The target is a [ribosomal protein bS18]-alanine N-acetyltransferase from Clostridia, or possibly one domain of it.

Target sequence: MKYRLAEPADVPAIYDIETMSFKTPWSLESLQSDICSNDSAYYFVAEHDGKVVGFCGVHVILNEGHIMNVAVAPDYRGQGIGETLLRTMMAYTNLEAYTLEVRMSNRTAIRLYKRLGFTEVAIRPEYYIDEDALIMWWRKS

Starting minibinder, 66 residues: VHPASRGGLTPYEQKLYYLLDRLQERLEEAQRTIRDPEAFARFLRQFQKAVANVEKALAEARAARQ

Co-folded model of the target and the binder:
Amino acid sequence: MKYRLAEPADVPAIYDIETMSFKTPWSLESLQSDICSNDSAYYFVAEHDGKVVGFCGVHVILNEGHIMNVAVAPDYRGQGIGETLLRTMMAYTNLEAYTLEVRMSNRTAIRLYKRLGFTEVAIRPEYYIDEDALIMWWRKS
Amino acid sequence: VHPASRGGLTPYEQKLYYLLDRLQERLEEAQRTIRDPEAFARFLRQFQKAVANVEKALAEARAARQ
């Protein structure tokens, strides 16, 4: 398994994983824009035998990492790939803090973030169309 | 403030507006907590650059819809 910065050629594979993973996926155009044209965004992929099988993204603002999406292809879930993607991104960006929004019902993701050292901080009403978001933070110690 | 708008914004654009809201919160915190004028000037330069980057991403996302 290879973990690396995303390249423009990865966008179609990232989009496929996005649509398999989220109720309201970002469009291909939005992912392409954020991956290829946003100077404050960094995307990472997990690659197995030349195939992209997972990705994550972060926006850097004022020394804070705002984690965008983290997803792993269904056949590759449960192998620690999502955790390694996040650790790779955090090591690369090396920021003072990271934060994310997660569906309160997504217990698997919440457990993953807690293993990384994130804590629950707040609830944001109606962040998702059908659900509140849990706001989690990680801070450098 | 996250807009719950379904007719005006894509999910990506909604996230970008959310980052602008977070930036505004950071400005208000800095106005209350940073007392050193040089430290505040450094914060303000970084803040203005971050706002400009998010606004550029919004402009590009809106242009891509045309």

The target site spans strands carrying His59, Ile61, Glu64, His66 and Glu101, loops carrying Trp26, Leu62 and Tyr127, and a helix carrying Ser30 and Asp34. The binder meets it mainly through the first of its two helices. All structures and binding outcomes here are computed rather than measured. Mutations always refer to the binder.

Problem: Suppose R6D, L19I and F43L were present. Loop residue Arg6 grazes target Ile129, Leu19 in helix 1 rests on target His59, Ile61 and His66, and Phe43 in helix 2 meets target Leu62. Would the predicted binding be poorer?

Solution: Yes, poorer, so the starting design stays. Ile19 loses His59, and Asp6 and Leu43 make no lasting contact. Thinner packing may contribute.

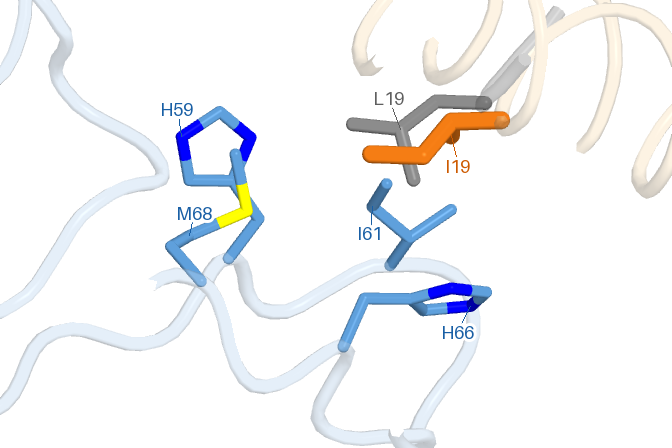
L19I beside target His59, Ile61 and His66, with the old side chain gray, the new one orange and target residues blue. In every panel, a dashed line is a polar contact in that particular model; some don't hold up in repeat predictions, and the text doesn't count them.

Problem: Do T10L, Y18V and L23Y weaken predicted binding? Loop residue Thr10 brushes target Ser30. In helix 1, Tyr18 lies against target Glu101, Arg124 and Tyr127, and Leu23 against target Ile61 and Leu62.

Solution: Yes, they do. The binder shifts, Leu10 finds no partner, Val18 keeps only Arg124, and Tyr23 only Ile61. Tyrosine may fit that aliphatic patch less well than leucine.

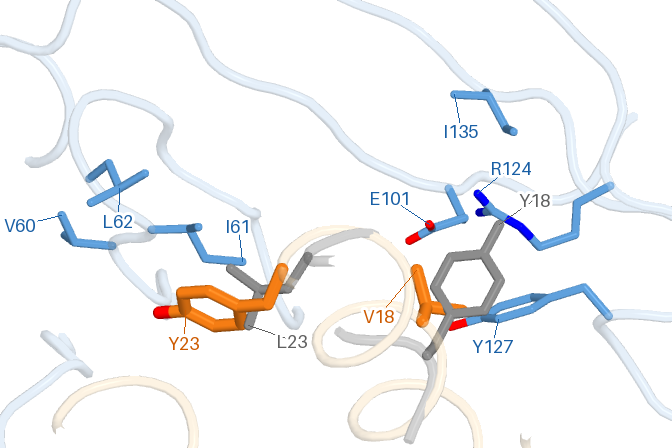
Y18V and L23Y with target Ile61, Leu62, Arg124 and Tyr127.

Problem: Sort K15F with Y18D by prediction: stronger binder, weaker binder, or no change. Lys15 in helix 1 touches target Trp26 and Met68 and forms a salt bridge with Glu101. Binder Tyr18 contacts target Glu101, Arg124 and Tyr127.

Solution: Weaker binder. Phe15 meets target Trp26, His59 and Met68, while Asp18 has no steady contact. Losing the positive charge beside Glu101 is a plausible cost.

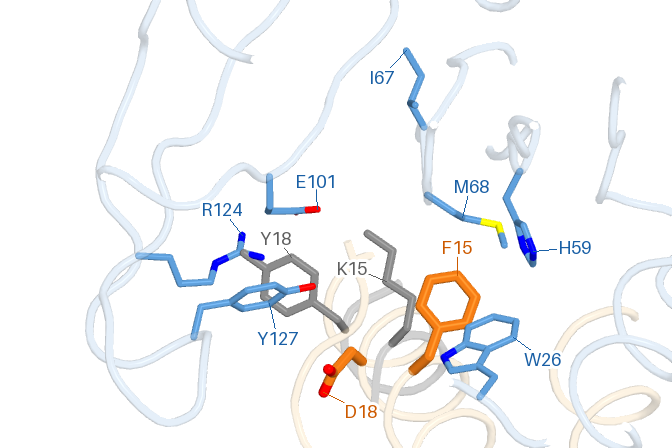
K15F and Y18D with target Trp26, Met68 and Glu101.

Problem: Suppose L16I and Y18F were present. Leu16 in helix 1 skims target His59, and Tyr18 meets target Glu101, Arg124 and Tyr127. Would a poorer binder be expected?

Solution: No, about as good as before, and the starting design is retained. Ile16 has no stable contact and Phe18 keeps only Tyr127, suggesting that the tyrosine hydroxyl adds little.

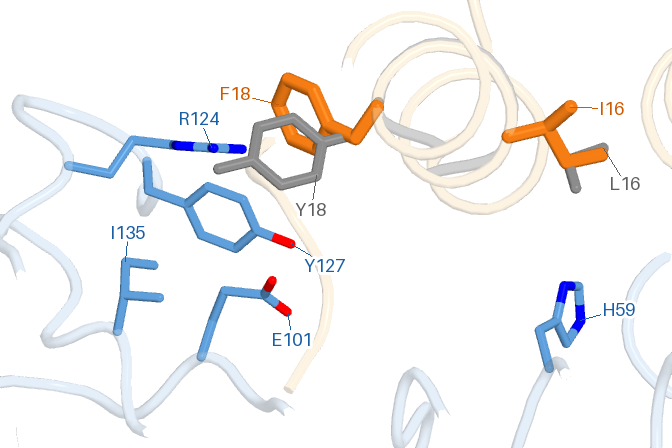
Y18F and L16I with target His59, Glu101 and Tyr127.

Problem: Do F47L and N53S, both in helix 2, weaken modelled binding? Phe47 just reaches target Leu62, and Asn53 hydrogen-bonds to target Ser40.

Solution: No, they strengthen it, making this the best design so far. Leu47 settles against Leu62, Ser53 keeps the Ser40 bond, and binder Lys56 gains a salt bridge with target Asp39. Helix 2 may sit more snugly, though neither mutation is tested alone.

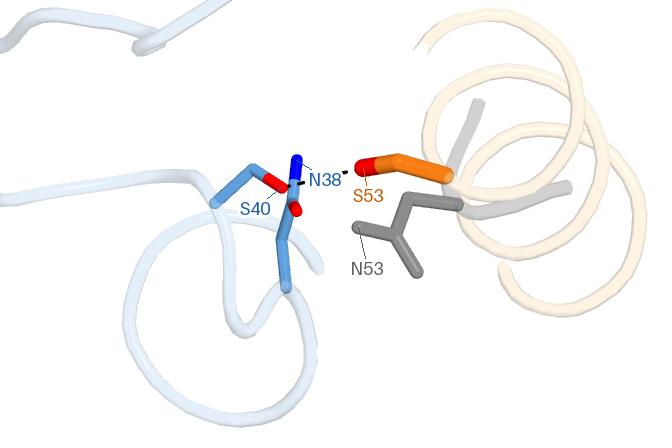
N53S with target Asn38 and Ser40.

Problem: Sort the design with H2R, Q46H and K56R by prediction: stronger binder, weaker binder, or no change. His2 in the N-terminal loop has no steady partner. In helix 2, Gln46 grazes target Leu62 and Lys56 pairs with target Asp39.

Solution: Weaker binder. Arg2 and His46 add no contacts, and Arg56 loses the salt bridge despite keeping the charge, which may explain the decline.

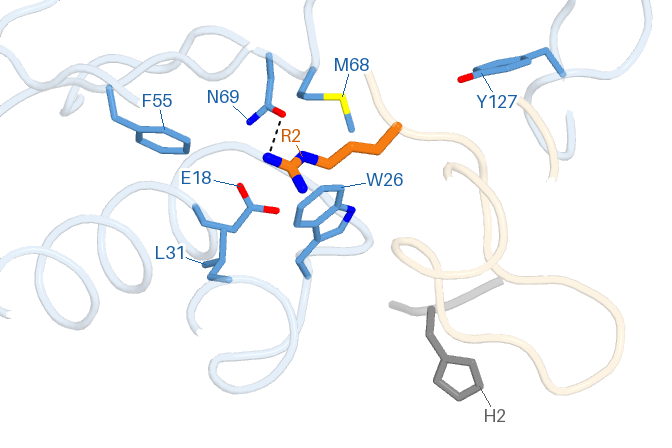
H2R with target Glu18, Trp26 and Asn69, the old binder overlaid on the new pose.

Problem: Suppose P3I and R26N were present. Loop residue Pro3 has no lasting contact, while Arg26 in helix 1 touches target Leu62 and pairs with Glu64. Would predicted binding be poorer?

Solution: Yes, far poorer. Ile3 reaches target Tyr127 and Asn26 retains only Leu62. The binder moves, and its Tyr18 loses hydrogen bonds to target Glu101 and Arg124. The rearrangement may matter more than the lost salt bridge.

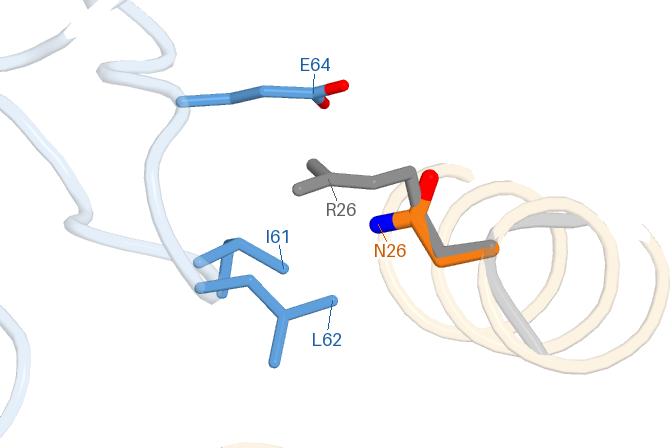
R26N with target Leu62 and Glu64, the old binder overlaid on the new pose.

Problem: Do K15R, Y18D and S53N weaken computed binding? Lys15 currently contacts target Met68, Glu101 and Tyr127. Tyr18 hydrogen-bonds to target Glu101 and Arg124 and touches Tyr127, and Ser53 bonds to target Ser40.

Solution: No, they strengthen it greatly. This becomes the best design so far, retaining Leu47 and restoring Asn53. In a shifted pose, Arg15 pairs with Glu101, lies against target Trp26 and His59, and hydrogen-bonds to His59 and the His66 backbone. Asp18 has no steady contact and Asn53 only faint ones. Arginine's broad guanidinium group can serve several partners and may drive the gain, but its effect is not isolated.

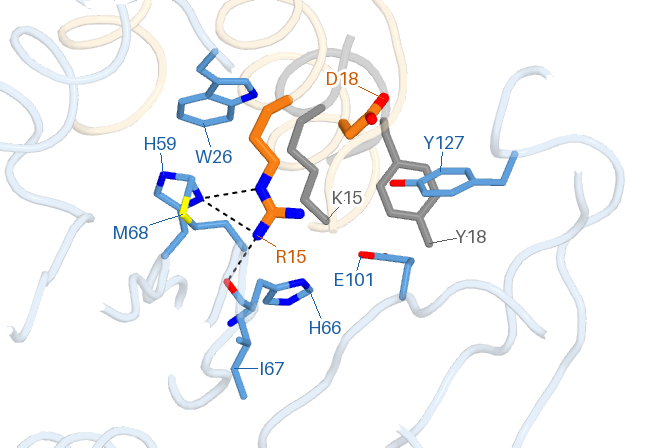
K15R and Y18D with target Trp26, His59, His66 and Glu101.

Problem: Sort the design with H2M, Y12A and E60R by prediction: stronger binder, weaker binder, or no change. His2 now hydrogen-bonds to target Glu18, Trp26 and Asn69. Tyr12 in helix 1 covers target Trp26, Ser30 and Ser33 and bonds to Asp34. Glu60 in helix 2 brushes target Ser37.

Solution: Much weaker binder. It cannot be placed reliably, so its new contacts are unknown. Removing two well-connected rings is the likely cause.

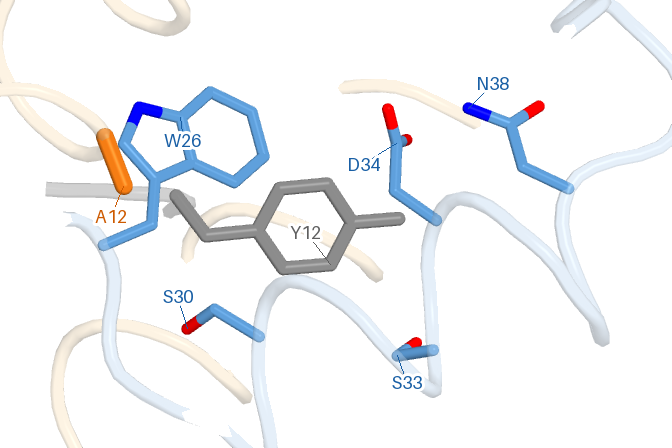
Y12A with target Trp26, Ser30 and Asp34.

Problem: Suppose R15M, A57Y and R65K were present. Arg15 engages target Trp26, His59, His66 and Glu101. In helix 2, Ala57 touches target Asn38 and Arg65 skims target Glu29. Would a poorer binder be expected?

Solution: Yes, a far poorer one. Tyr57 adds hydrogen bonds to target Asn38 and the Asp39 backbone, and Lys65 has no steady partner. Met15 meets target Trp26, His59 and Met68 but cannot form a salt bridge, probably the greater loss.

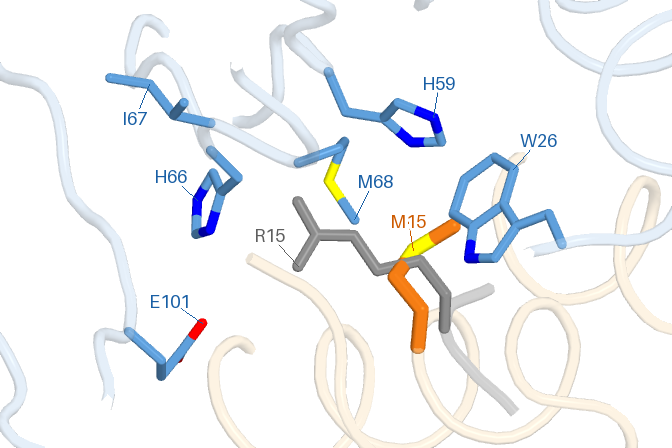
R15M with target Trp26, His59, Met68 and Glu101.

Problem: Do R26Q, Q46A and L47F weaken predicted binding? Arg26 pairs with target Glu64, and all three old residues touch target Leu62, Gln46 only lightly.

Solution: No, binding looks unaffected, and the mutations are not kept. Gln26 still rests on Leu62 and Glu64, while Ala46 and Phe47 graze Leu62. The salt bridge from position 26 seems dispensable here.

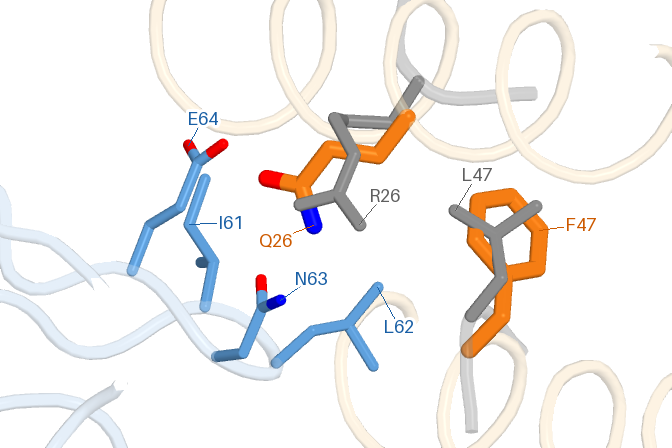
R26Q and L47F with target Leu62 and Glu64.

Problem: Sort the design with V1K, Y12S and L47H by prediction: stronger binder, weaker binder, or no change. N-terminal Val1 nestles against target Phe22 and Tyr128, with backbone bonds to Met68, Glu101 and Tyr128. Tyr12 spans target Trp26 and Asp34, and Leu47 meets target Leu62.

Solution: Much weaker binder, with no dependable pose to inspect. All three mutations trade nonpolar surface for polar groups, which plausibly undoes the packing.

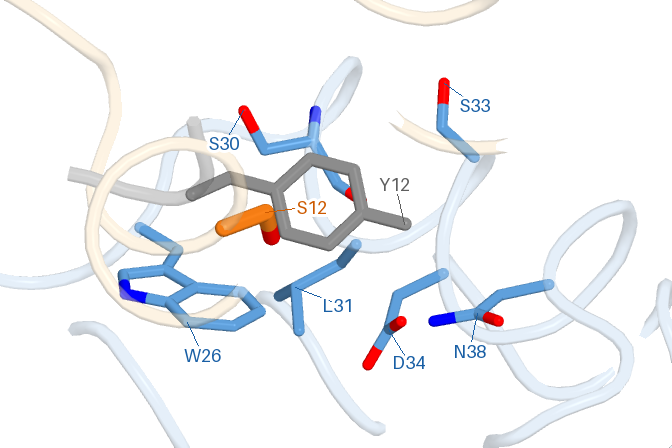
Y12S with target Trp26, Ser30 and Asp34, the variant overlaid on the earlier design's pose.

Problem: Suppose Y12R, R15Y and E60Y were present. Tyr12 bonds to target Asp34, Arg15 pairs with target Glu101, and both touch target Trp26. Glu60 grazes target Ser37. Would modelled binding be poorer?

Solution: Yes, far poorer. Arg12 gains a salt bridge with Asp34, Tyr15 only leans on target Trp26, His59 and Met68, and Tyr60 brushes target Ser33. Binder Leu19 loses target His59 and His66. The new charge pair apparently cannot offset the disrupted contacts.

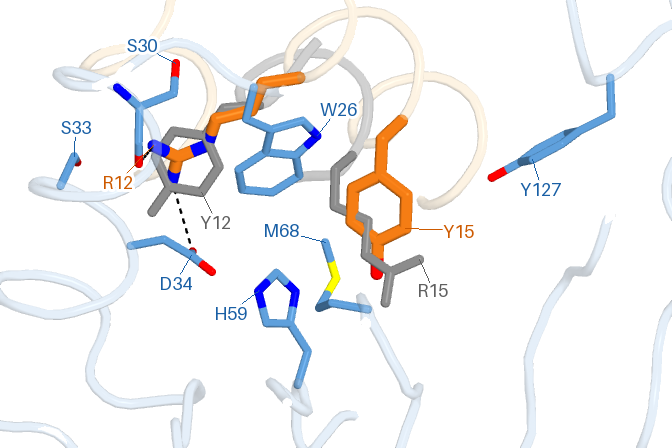
R15Y and Y12R with target Trp26, Asp34 and His59.

Problem: Do H2R, P11E and R15S weaken computed binding? His2 bonds to target Glu18, Trp26 and Asn69, Pro11 in helix 1 skims Trp26, and Arg15 engages target Trp26, His59, His66 and Glu101.

Solution: Yes, greatly. Arg2 pairs with Glu18, but Glu11 and Ser15 make only glancing contacts. Serine is probably too short, and lacks the charge, to replace Arg15.

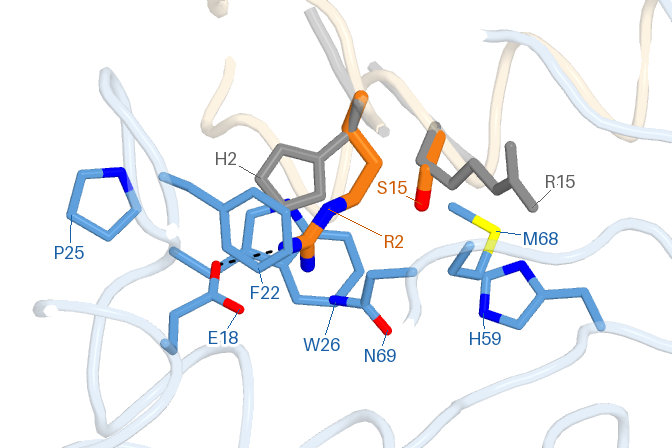
H2R and R15S with target Glu18, Trp26 and His59.

Problem: Sort the design with H2M, Y12I and R65K by prediction: stronger binder, weaker binder, or no change. His2 bonds to target Glu18, Trp26 and Asn69, Tyr12 bonds to target Asp34, and Arg65 grazes target Glu29.

Solution: Much weaker binder. The pose changes, Met2 and Lys65 lack steady partners, and Ile12 keeps only target Trp26 and Ser30. Neither methionine nor isoleucine reproduces the old hydrogen bonds, a likely cause.

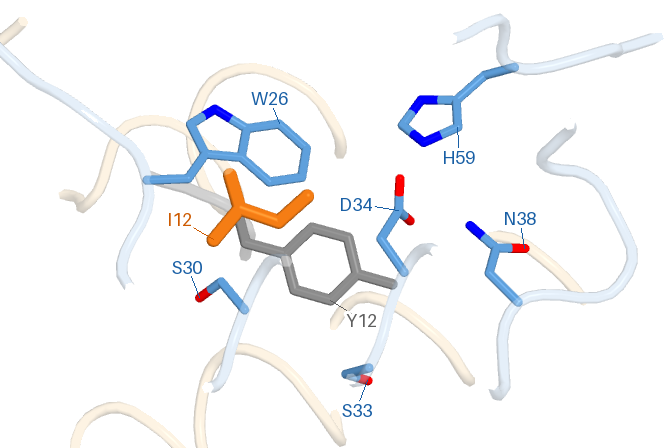
Y12I with target Trp26, Ser30 and Asp34.

Problem: Suppose L19N, N53A and V54I were present. Leu19 rests on target His59, Ile61 and His66, while Asn53 and Val54 in helix 2 lightly touch target Ser40 and its surroundings. Would a poorer binder be expected?

Solution: No, about as good as before, so the best design so far stands. Asn19 keeps Ile61 and hydrogen-bonds to His59, while Ala53 and Ile54 make little or no contact. Binder Arg15 loses its His59 and His66 bonds, for which Asn19 may compensate.

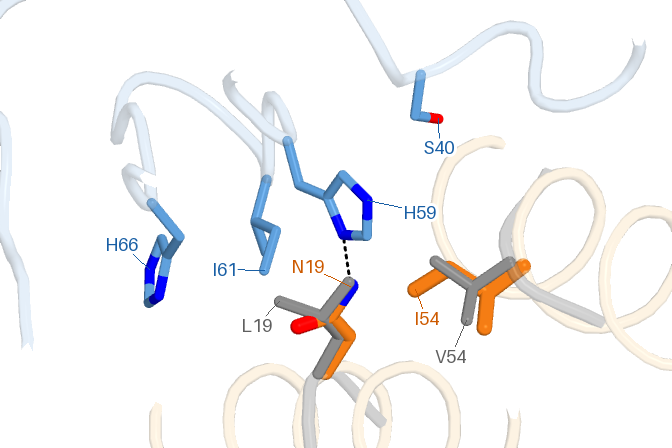
L19N and V54I with target Ser40, His59 and Ile61.

Problem: Do D18T, R22Q and L23F, all in helix 1, weaken predicted binding? Asp18 has no steady partner. Arg22 pairs with target Glu64 and lies along Ile61, His66 and Trp137, and Leu23 covers target Ile61 and Leu62.

Solution: Yes, greatly, and no trustworthy pose emerges. Lost charge at 22 or added bulk at 23 could be responsible, but there are no contacts to settle it.

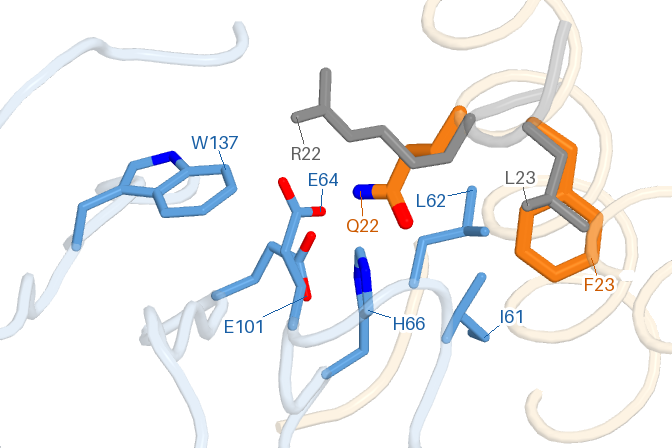
R22Q and L23F with target Ile61, Leu62, Glu64 and Trp137.

The best design overall carries K15R, Y18D and F47L. It is predicted to bind far better than the start, with a confidently modelled interface.

Final sequence: VHPASRGGLTPYEQRLYDLLDRLQERLEEAQRTIRDPEAFARFLRQLQKAVANVEKALAEARAARQ

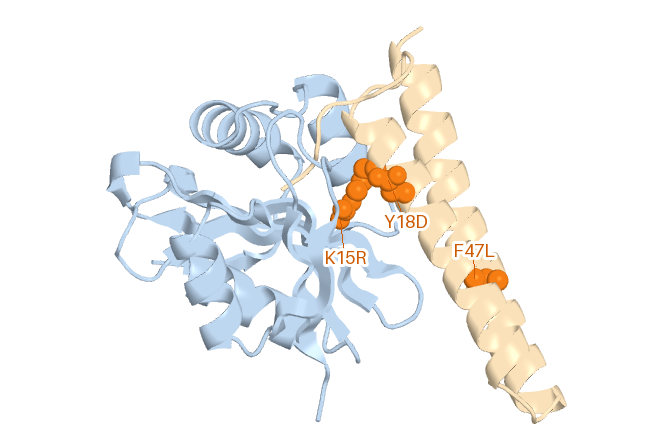
The final complex, with the target pale blue, the binder pale orange and side chains that differ from the start as orange spheres.

The predictions favor a binder anchored by helix 1, although every design changes several residues, so individual roles are inferred. Tyr12 offers a ring to target Trp26 and a hydroxyl to Asp34. Arg15 brings a long, positive side chain to target Glu101, and Arg22 does the same for target Glu64. Hydrophobic Leu23, Phe43 and Leu47 gather around target Leu62. At the N-terminus, nonpolar Val1 suits target Phe22 and Tyr128, and His2 supplies hydrogen bonds. Lys56 adds a salt bridge to target Asp39.

In the combinations tried, binder position 18 needs no aromatic ring, 19 accepts asparagine, 26 glutamine, 47 phenylalanine and 53 alanine. The predictions disfavor designs with a neutral residue at 15 or a replacement for His2, Tyr12 or Leu23, even when new contacts appear elsewhere.